# Antibody variants against a Rhodococcus HNH endonuclease motif protein

The surface covered by this antibody Fv consists of strands and neighbouring loops on a Rhodococcus protein containing the HNH endonuclease signature motif. It mixes basic and hydrophobic side chains with exposed backbone. None of these antibodies was made or assayed, so all structures and outcomes are computed predictions.

Target sequence: HGAPVDARPGKRLVTAEQRVALIARDKGCAFPGCTCVPAWTDAHHIRHWANRGPTVMNNLVLLCRSHHRLMHRKSGFVVKWVIRIGADNKPWFVPPPSIDPGQHPRPANTTFKT

Starting design: VH: EVQLVESGGGLVQPGGSLRLSCAASGFTFSEHNMNWVRQAPGKGLEWVGQIKNKAKGSTTHYAESVKGRFTISRDDSKNSLYLQMNSLKTEDTAVYYCARSDAVINLGLQNWGQGTTVTVSS VL: DIVMTQTPLSLSVTPGQPASISCKSSQSVVDSNGRTLLNWVLQKPGQSPQRLIYEIYDRYSGVPDRFSGSGSGTDFTLKISRVEAEDVGVYYCMQNRGPITFGQGTKLEIK

Folding the sequences together gives this model.
Amino acid sequence: HGAPVDARPGKRLVTAEQRVALIARDKGCAFPGCTCVPAWTDAHHIRHWANRGPTVMNNLVLLCRSHHRLMHRKSGFVVKWVIRIGADNKPWFVPPPSIDPGQHPRPANTTFKT
Amino acid sequence: EVQLVESGGGLVQPGGSLRLSCAASGFTFSEHNMNWVRQAPGKGLEWVGQIKNKAKGSTTHYAESVKGRFTISRDDSKNSLYLQMNSLKTEDTAVYYCARSDAVINLGLQNWGQGTTVTVSS
Amino acid sequence: DIVMTQTPLSLSVTPGQPASISCKSSQSVVDSNGRTLLNWVLQKPGQSPQRLIYEIYDRYSGVPDRFSGSGSGTDFTLKISRVEAEDVGVYYCMQNRGPITFGQGTKLEIK
Repeated sequence: HGAPVDARPGKRLVTAEQRVALIARDKGCAFPGCTCVPAWTDAHHIRHWANRGPTVMNNLVLLCRSHHRLMHRKSGFVVKWVIRIGADNKPWFVPPPSIDPGQHPRPANTTFKT
Repeated sequence: EVQLVESGGGLVQPGGSLRLSCAASGFTFSEHNMNWVRQAPGKGLEWVGQIKNKAKGSTTHYAESVKGRFTISRDDSKNSLYLQMNSLKTEDTAVYYCARSDAVINLGLQNWGQGTTVTVSS
Repeated sequence: DIVMTQTPLSLSVTPGQPASISCKSSQSVVDSNGRTLLNWVLQKPGQSPQRLIYEIYDRYSGVPDRFSGSGSGTDFTLKISRVEAEDVGVYYCMQNRGPITFGQGTKLEIK
């Protein structure tokens, strides 16, 4: 997309327009099976801002506090979930091998949560 | 553990045919795109072709060098990938690898088999 | 097809020293979602190829952090901050924006 909502990819802070678009796309915490409503989520940079991650829709996903912490949690020395916005414009979560040796991408839950 | 095991390589004369197999385990085979990549002796890697996952109709795509001579197929009930090679030429001599790629998020060639050797010579 | 050009084709490095490999694509490898589909693959002597880095920067699980990627536009670089004996092999860049193509490979040796 070349949507106007990504007008400032070089800024760290997520815009109100991006927040609205993220809620429409993710409908709350995007982690598979999570029921956390949008009000209790923050926008998470898939590639961290400090590592050249732009503030654009394909690098942002809504996560609740618990799942945001999970993305940063160490279990052993290399345990990391991978998040990507797929060609279907939906977030997908790839588990580390310790959780799923096949590393099957799991789609976000896009049903509105109440 | 993801495993990909190729078989069916061997010695064949120019103009002959050979069928390679790749047995897959440790992942949901039907949900993934599968690839063949070859490596001629002392040379680099060359992509041969891809078959899309079941949801994409298992459509196939080929490198120009093999189009019309090679056919990729899959049997999702047997977790198996196949490469039918017809009208073989000496330049088809290579180690043939199967490789898994994702169908939805493009993470490259995630897993590679051990390879099977095809030698085309008189 | 997108042509991938690697330099150098051969590299001899003293253990503990850095190494750098360049890869250029003949055209953009950015997909419709803005992701740059540039990957690195390693083939150690006598082994099959193995995954190393995807999307310019991201290491696959189990890849040591001494490996890093960088790049912009059509110019990409793989760096090893401190070469170890186990790093010997042939490194390939590859793209998956179109039909997959590989660079020629760069052979890394220990001197």

Numbering runs sequentially along each chain and follows no antibody scheme. Binder residues are marked heavy or light, and all others belong to the target.

1. Under heavy F27N+T28I, predicted binding was essentially unaffected, and the starting design stayed in place. Both CDR-H1 residues had met target H104, heavy F27 through packing and heavy T28 through hydrogen bonds. Neither replacement held a lasting contact, while heavy D102 settled against target P105. Either the H104 contacts contributed little or the new one offset their loss.

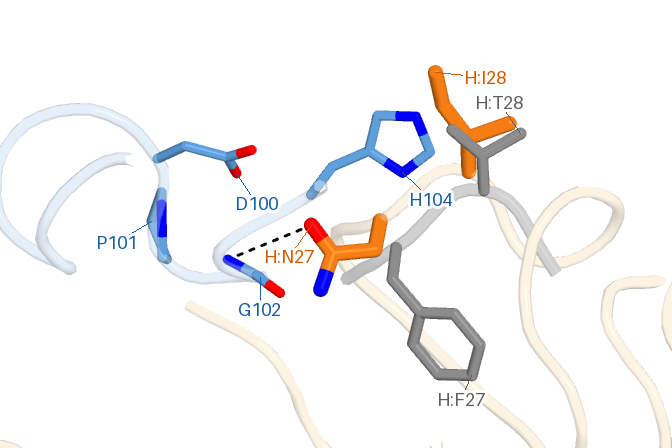
Heavy F27N+T28I near target G102 and H104, with old side chains gray, new ones orange and target residues blue. Dashes in these pictures mark polar contacts in a single prediction; some don't hold up in repeat predictions, and the text doesn't count them.

2. When light R35L was introduced, the modelled complex was far weaker, and the change was dropped. The CDR-L1 arginine had lain against target R84 despite their shared positive charge. With leucine, the antibody could not be placed reliably. Removing the repulsion was evidently not enough, perhaps because this position also needs reach or a polar tip.

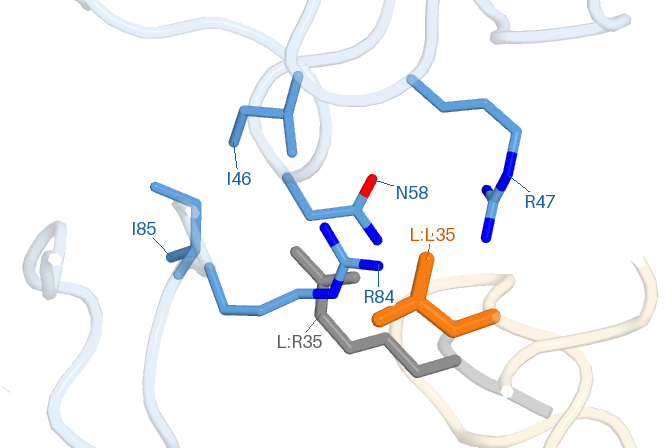
Light R35L shown with target R47, N58, R84 and I85.

3. Heavy L107I + light D58P was a large predicted regression from the best design so far and was not kept. Heavy L107 had only grazed target R84 and V94, whereas light D58 had formed a salt bridge with R84. No dependable binding arrangement emerged for the variant. Proline removes that negative charge and may distort CDR-L2, but the trial did not separate the two changes.

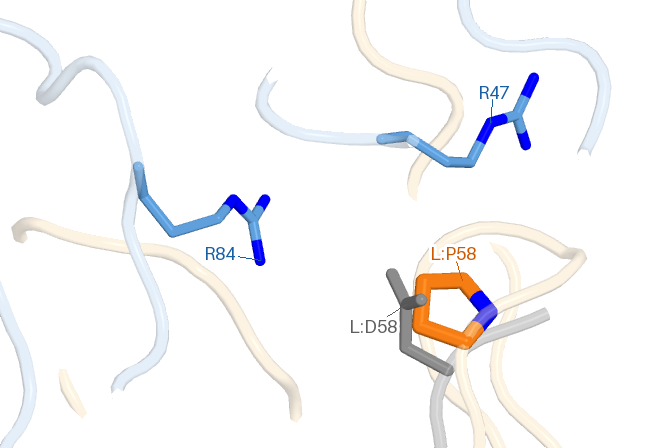
Light D58P shown with target R47 and R84.

4. Light Y54R rendered the binder less potent in the prediction, so tyrosine stayed. This framework residue had rested against target R84, and the variant's position on the target was uncertain. Exchanging an aromatic ring for a positive charge beside a target arginine plausibly turned useful packing into repulsion.

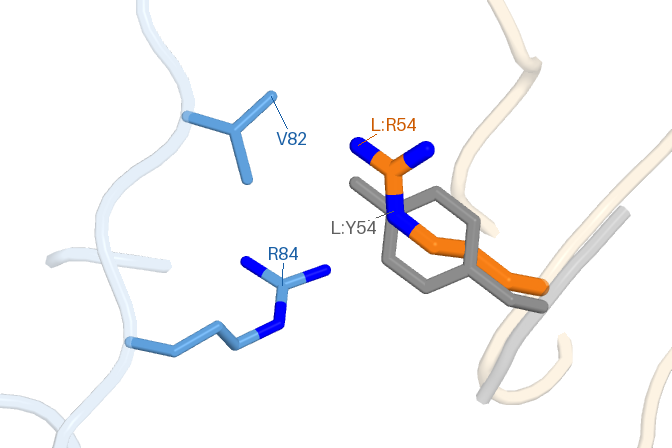
Light Y54R beside target V82 and R84.

5. The light R35Y variant's predicted engagement with the target intensified, making it the best design so far. Where arginine had brought a like charge close to target R84, tyrosine lay against N58, R84 and I85 and hydrogen-bonded to the backbone of N58 and I85. Elsewhere, light N33 gained a hydrogen bond to the I85 backbone, light Y54 reached V82, and the backbone of light E55 bonded to R47. A neutral ring with a hydroxyl probably supplied the reach and hydrogen bonding that leucine lacked.

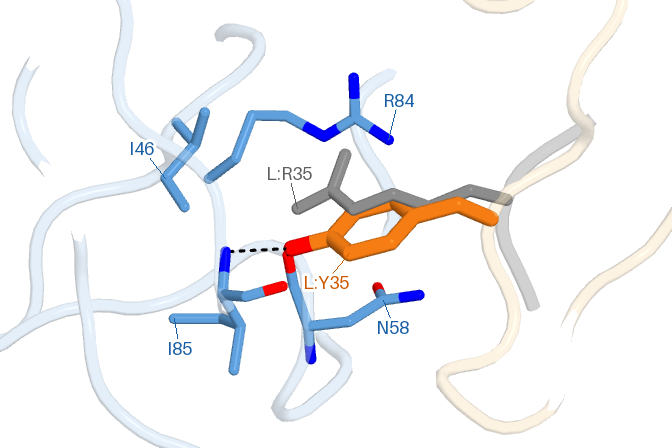
Light R35Y among target I46, N58, R84 and I85.

6. Heavy L107S + light Y54T was expected to weaken binding greatly and was set aside. Both original side chains had leaned on target V82, and the variant had no trustworthy placement. Two small polar residues probably left that hydrophobic spot poorly covered, although the share due to each is unknown.

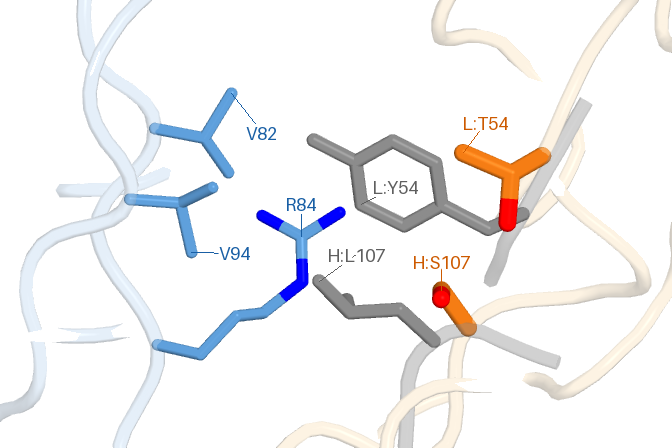
Heavy L107S + light Y54T with target V82, R84 and V94.

7. Under heavy I105L, computed binding was worse, and isoleucine was retained. Both residues sat against target R84, W92 and P105, so the contacts do not explain the loss. The branch close to isoleucine's backbone may suit the shape of CDR-H3 better.

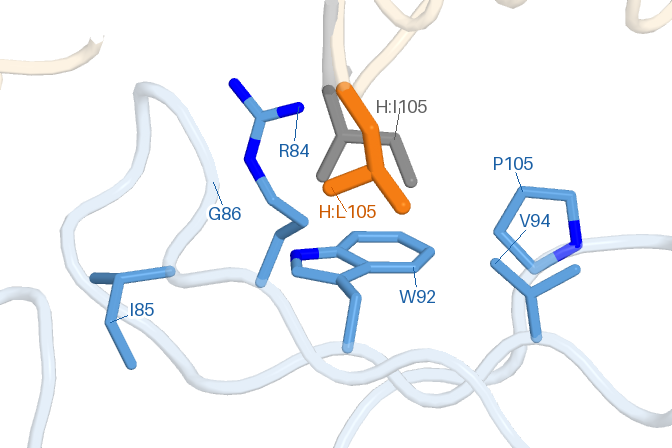
Heavy I105L near target R84, W92, V94 and P105.

8. When light S61W was introduced, the predicted complex was tighter, and the change was carried forward with light R35Y. The CDR-L2 serine had touched only target P97. Tryptophan spread across V82, V94, P96, P97 and Q103 and hydrogen-bonded to the K80 backbone. Its broad ring appears well suited to this patch of valines and prolines, burying nonpolar surface while offering a hydrogen-bond donor.

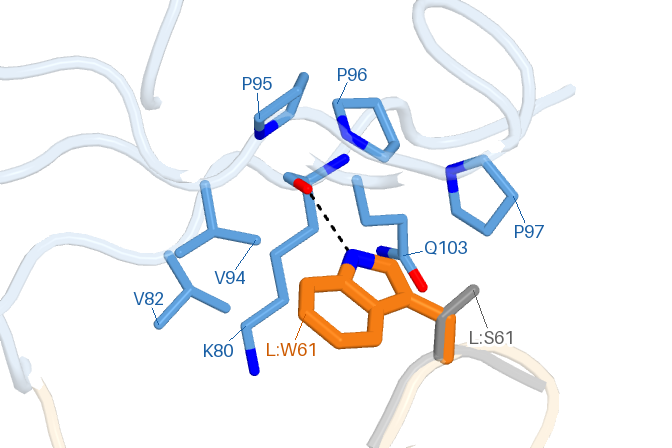
Light S61W with target K80, V82, V94, P96, P97 and Q103.

9. Heavy T28V+D102Y was a predicted improvement on the best design so far, and both changes were kept. Heavy V28 preserved the backbone hydrogen bond to target H104 and replaced threonine's other bond with packing. Heavy D102 had scarcely reached P105, whereas tyrosine covered V94 and P105 and bonded to the Q103 backbone. Contact with P105 also passed from heavy I105 to heavy V104, which lost its backbone bond with A87. Added nonpolar contact may explain the gain, but neither change was tested alone.

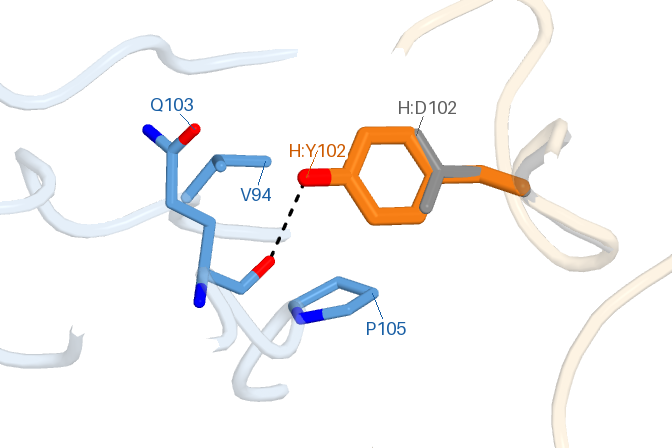
Heavy D102Y beside target V94, Q103 and P105.

10. Heavy I105R + light Y54D left the binder far less potent in the model and was discarded. Heavy I105 had fitted against target R84 and W92, and light Y54 against V82 and R84. The variant's binding geometry could not be established. Although aspartate might in principle pair with R84, both changes put charges where packing had been, and the new arginine may have repelled R84.

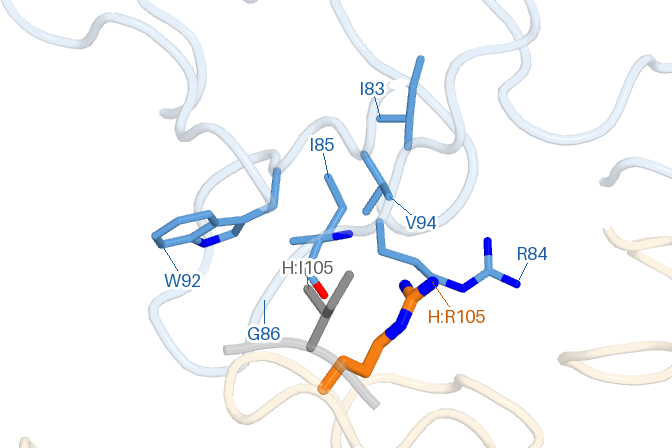
Heavy I105R, with the variant laid onto the earlier design's pose, near target R84, I85, W92 and V94.

11. The light D58Y variant's modelled engagement faded, so aspartate remained. By this stage light D58 formed salt bridges with both target R47 and R84, whereas tyrosine merely lay against R47. Heavy V2 also lost contact with G102, and light E55 lost its backbone bond to R47. Heavy V104 regained its bond with A87 and light Y57 gained one to R47, but these apparently could not replace the charge pairing.

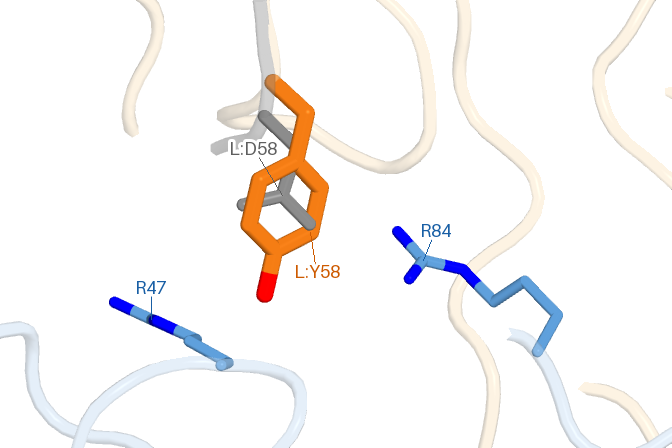
Light D58Y shown with target R47 and R84.

12. Heavy F27L+R100P was expected to leave binding about as it was and was not adopted. Heavy F27 had rested on target H104, while leucine only brushed G102. Proline lost the hydrogen bond from heavy R100 to the G102 backbone and made no persistent contact, and heavy V28 lost its backbone bond to H104. As in the first trial, contacts at this edge seemed to matter little.

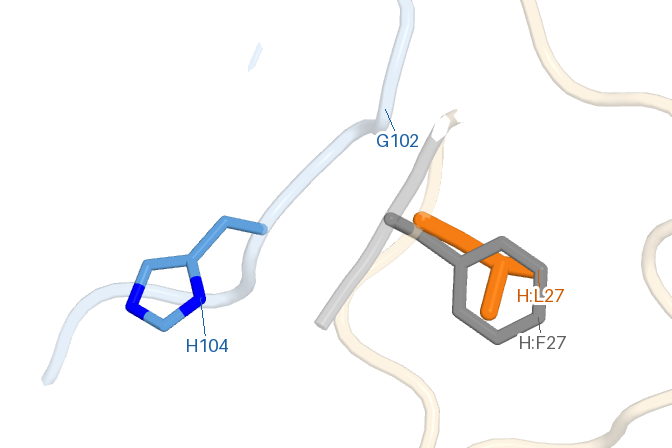
Heavy F27L near target G102 and H104.

13. Under heavy Y102M, predicted binding was about the same, and tyrosine stayed. Methionine still covered target V94 and P105 but lacked the hydrogen bond to the Q103 backbone, and heavy F27 lost its contact with H104. This suggests that nonpolar bulk at heavy position 102 mattered more than the hydroxyl.

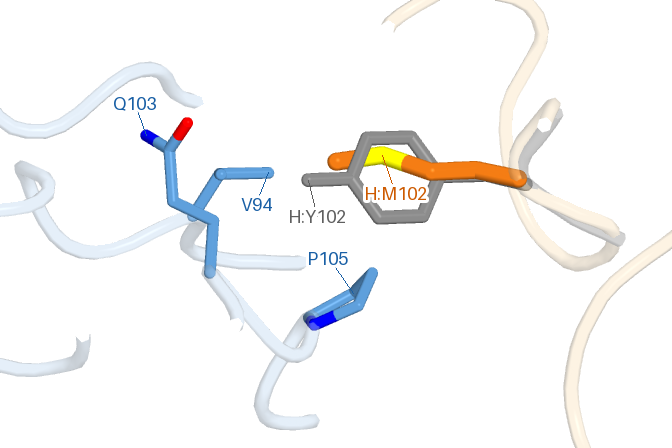
Heavy Y102M beside target V94, Q103 and P105.

14. When heavy G26N + light Y57Q was introduced, computed affinity was little different, and the pair was not carried forward. Heavy G26 had skimmed target G102 and H104, and asparagine skimmed only G102. Light Q57 maintained tyrosine's contact with R47 and added a hydrogen bond to the N51 backbone. That bond may have done little more than replace one to water.

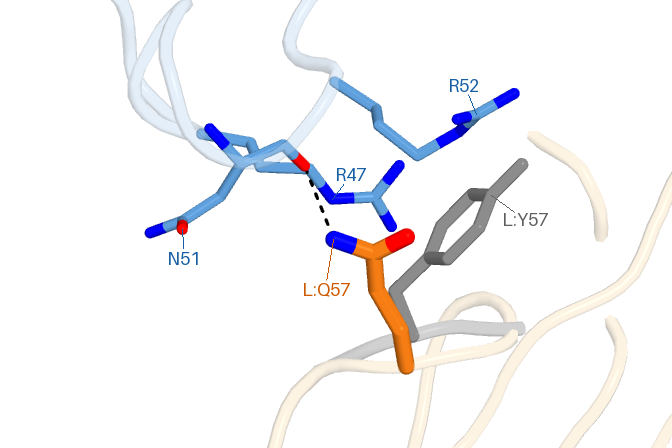
Light Y57Q with target R47, N51 and R52.

15. Heavy F27H+L107M brought no clear predicted change from the best design so far, which was retained. Histidine made only glancing contact with target G102 and H104, where phenylalanine had lain against H104. Methionine kept leucine's contact with V82 but lost the one with R84. A sizeable nonpolar side chain over V82 may be sufficient at heavy position 107.

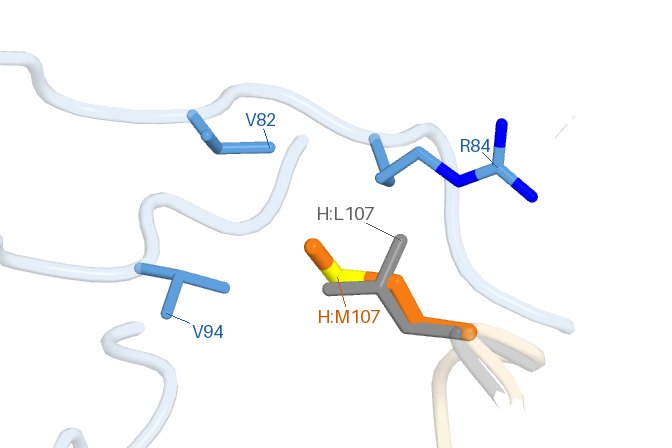
Heavy L107M near target V82, R84 and V94.

The best design overall came from trial 9 and carried heavy T28V+D102Y with light R35Y+S61W. It was predicted to bind far better than the starting design, with moderate confidence in the modelled interface.

Final design: VH: EVQLVESGGGLVQPGGSLRLSCAASGFVFSEHNMNWVRQAPGKGLEWVGQIKNKAKGSTTHYAESVKGRFTISRDDSKNSLYLQMNSLKTEDTAVYYCARSYAVINLGLQNWGQGTTVTVSS VL: DIVMTQTPLSLSVTPGQPASISCKSSQSVVDSNGYTLLNWVLQKPGQSPQRLIYEIYDRYWGVPDRFSGSGSGTDFTLKISRVEAEDVGVYYCMQNRGPITFGQGTKLEIK

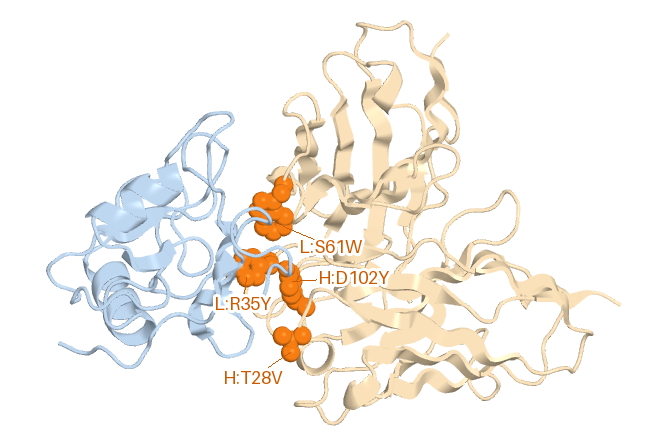
The whole final complex, with the target pale blue, the binder pale orange and side chains that differ from the start as orange spheres.

The predictions favored a binder that surrounded target R84 with acidic and uncharged packing residues. Light E55 and light D58 supplied the salt bridges, the latter also reaching R47, while light Y54 and heavy I105 supplied packing. The clearest individual gains came from aromatic residues able to bond to target backbone: tyrosine at light 35, beside N58 and I85, and tryptophan at light 61, over V82, V94, P96 and P97. Tyrosine or methionine served at heavy 102, and leucine or methionine appeared acceptable at heavy 107. Heavy positions 26 to 28, heavy 100 and light 57 tolerated the paired changes tried.

The predictions argued against leucine at light 35 or heavy 105, arginine at light 54, and loss of the acid at light 58. On the evidence of paired changes, they also disfavored small polar or charged replacements for the side chains covering target V82, R84 and W92.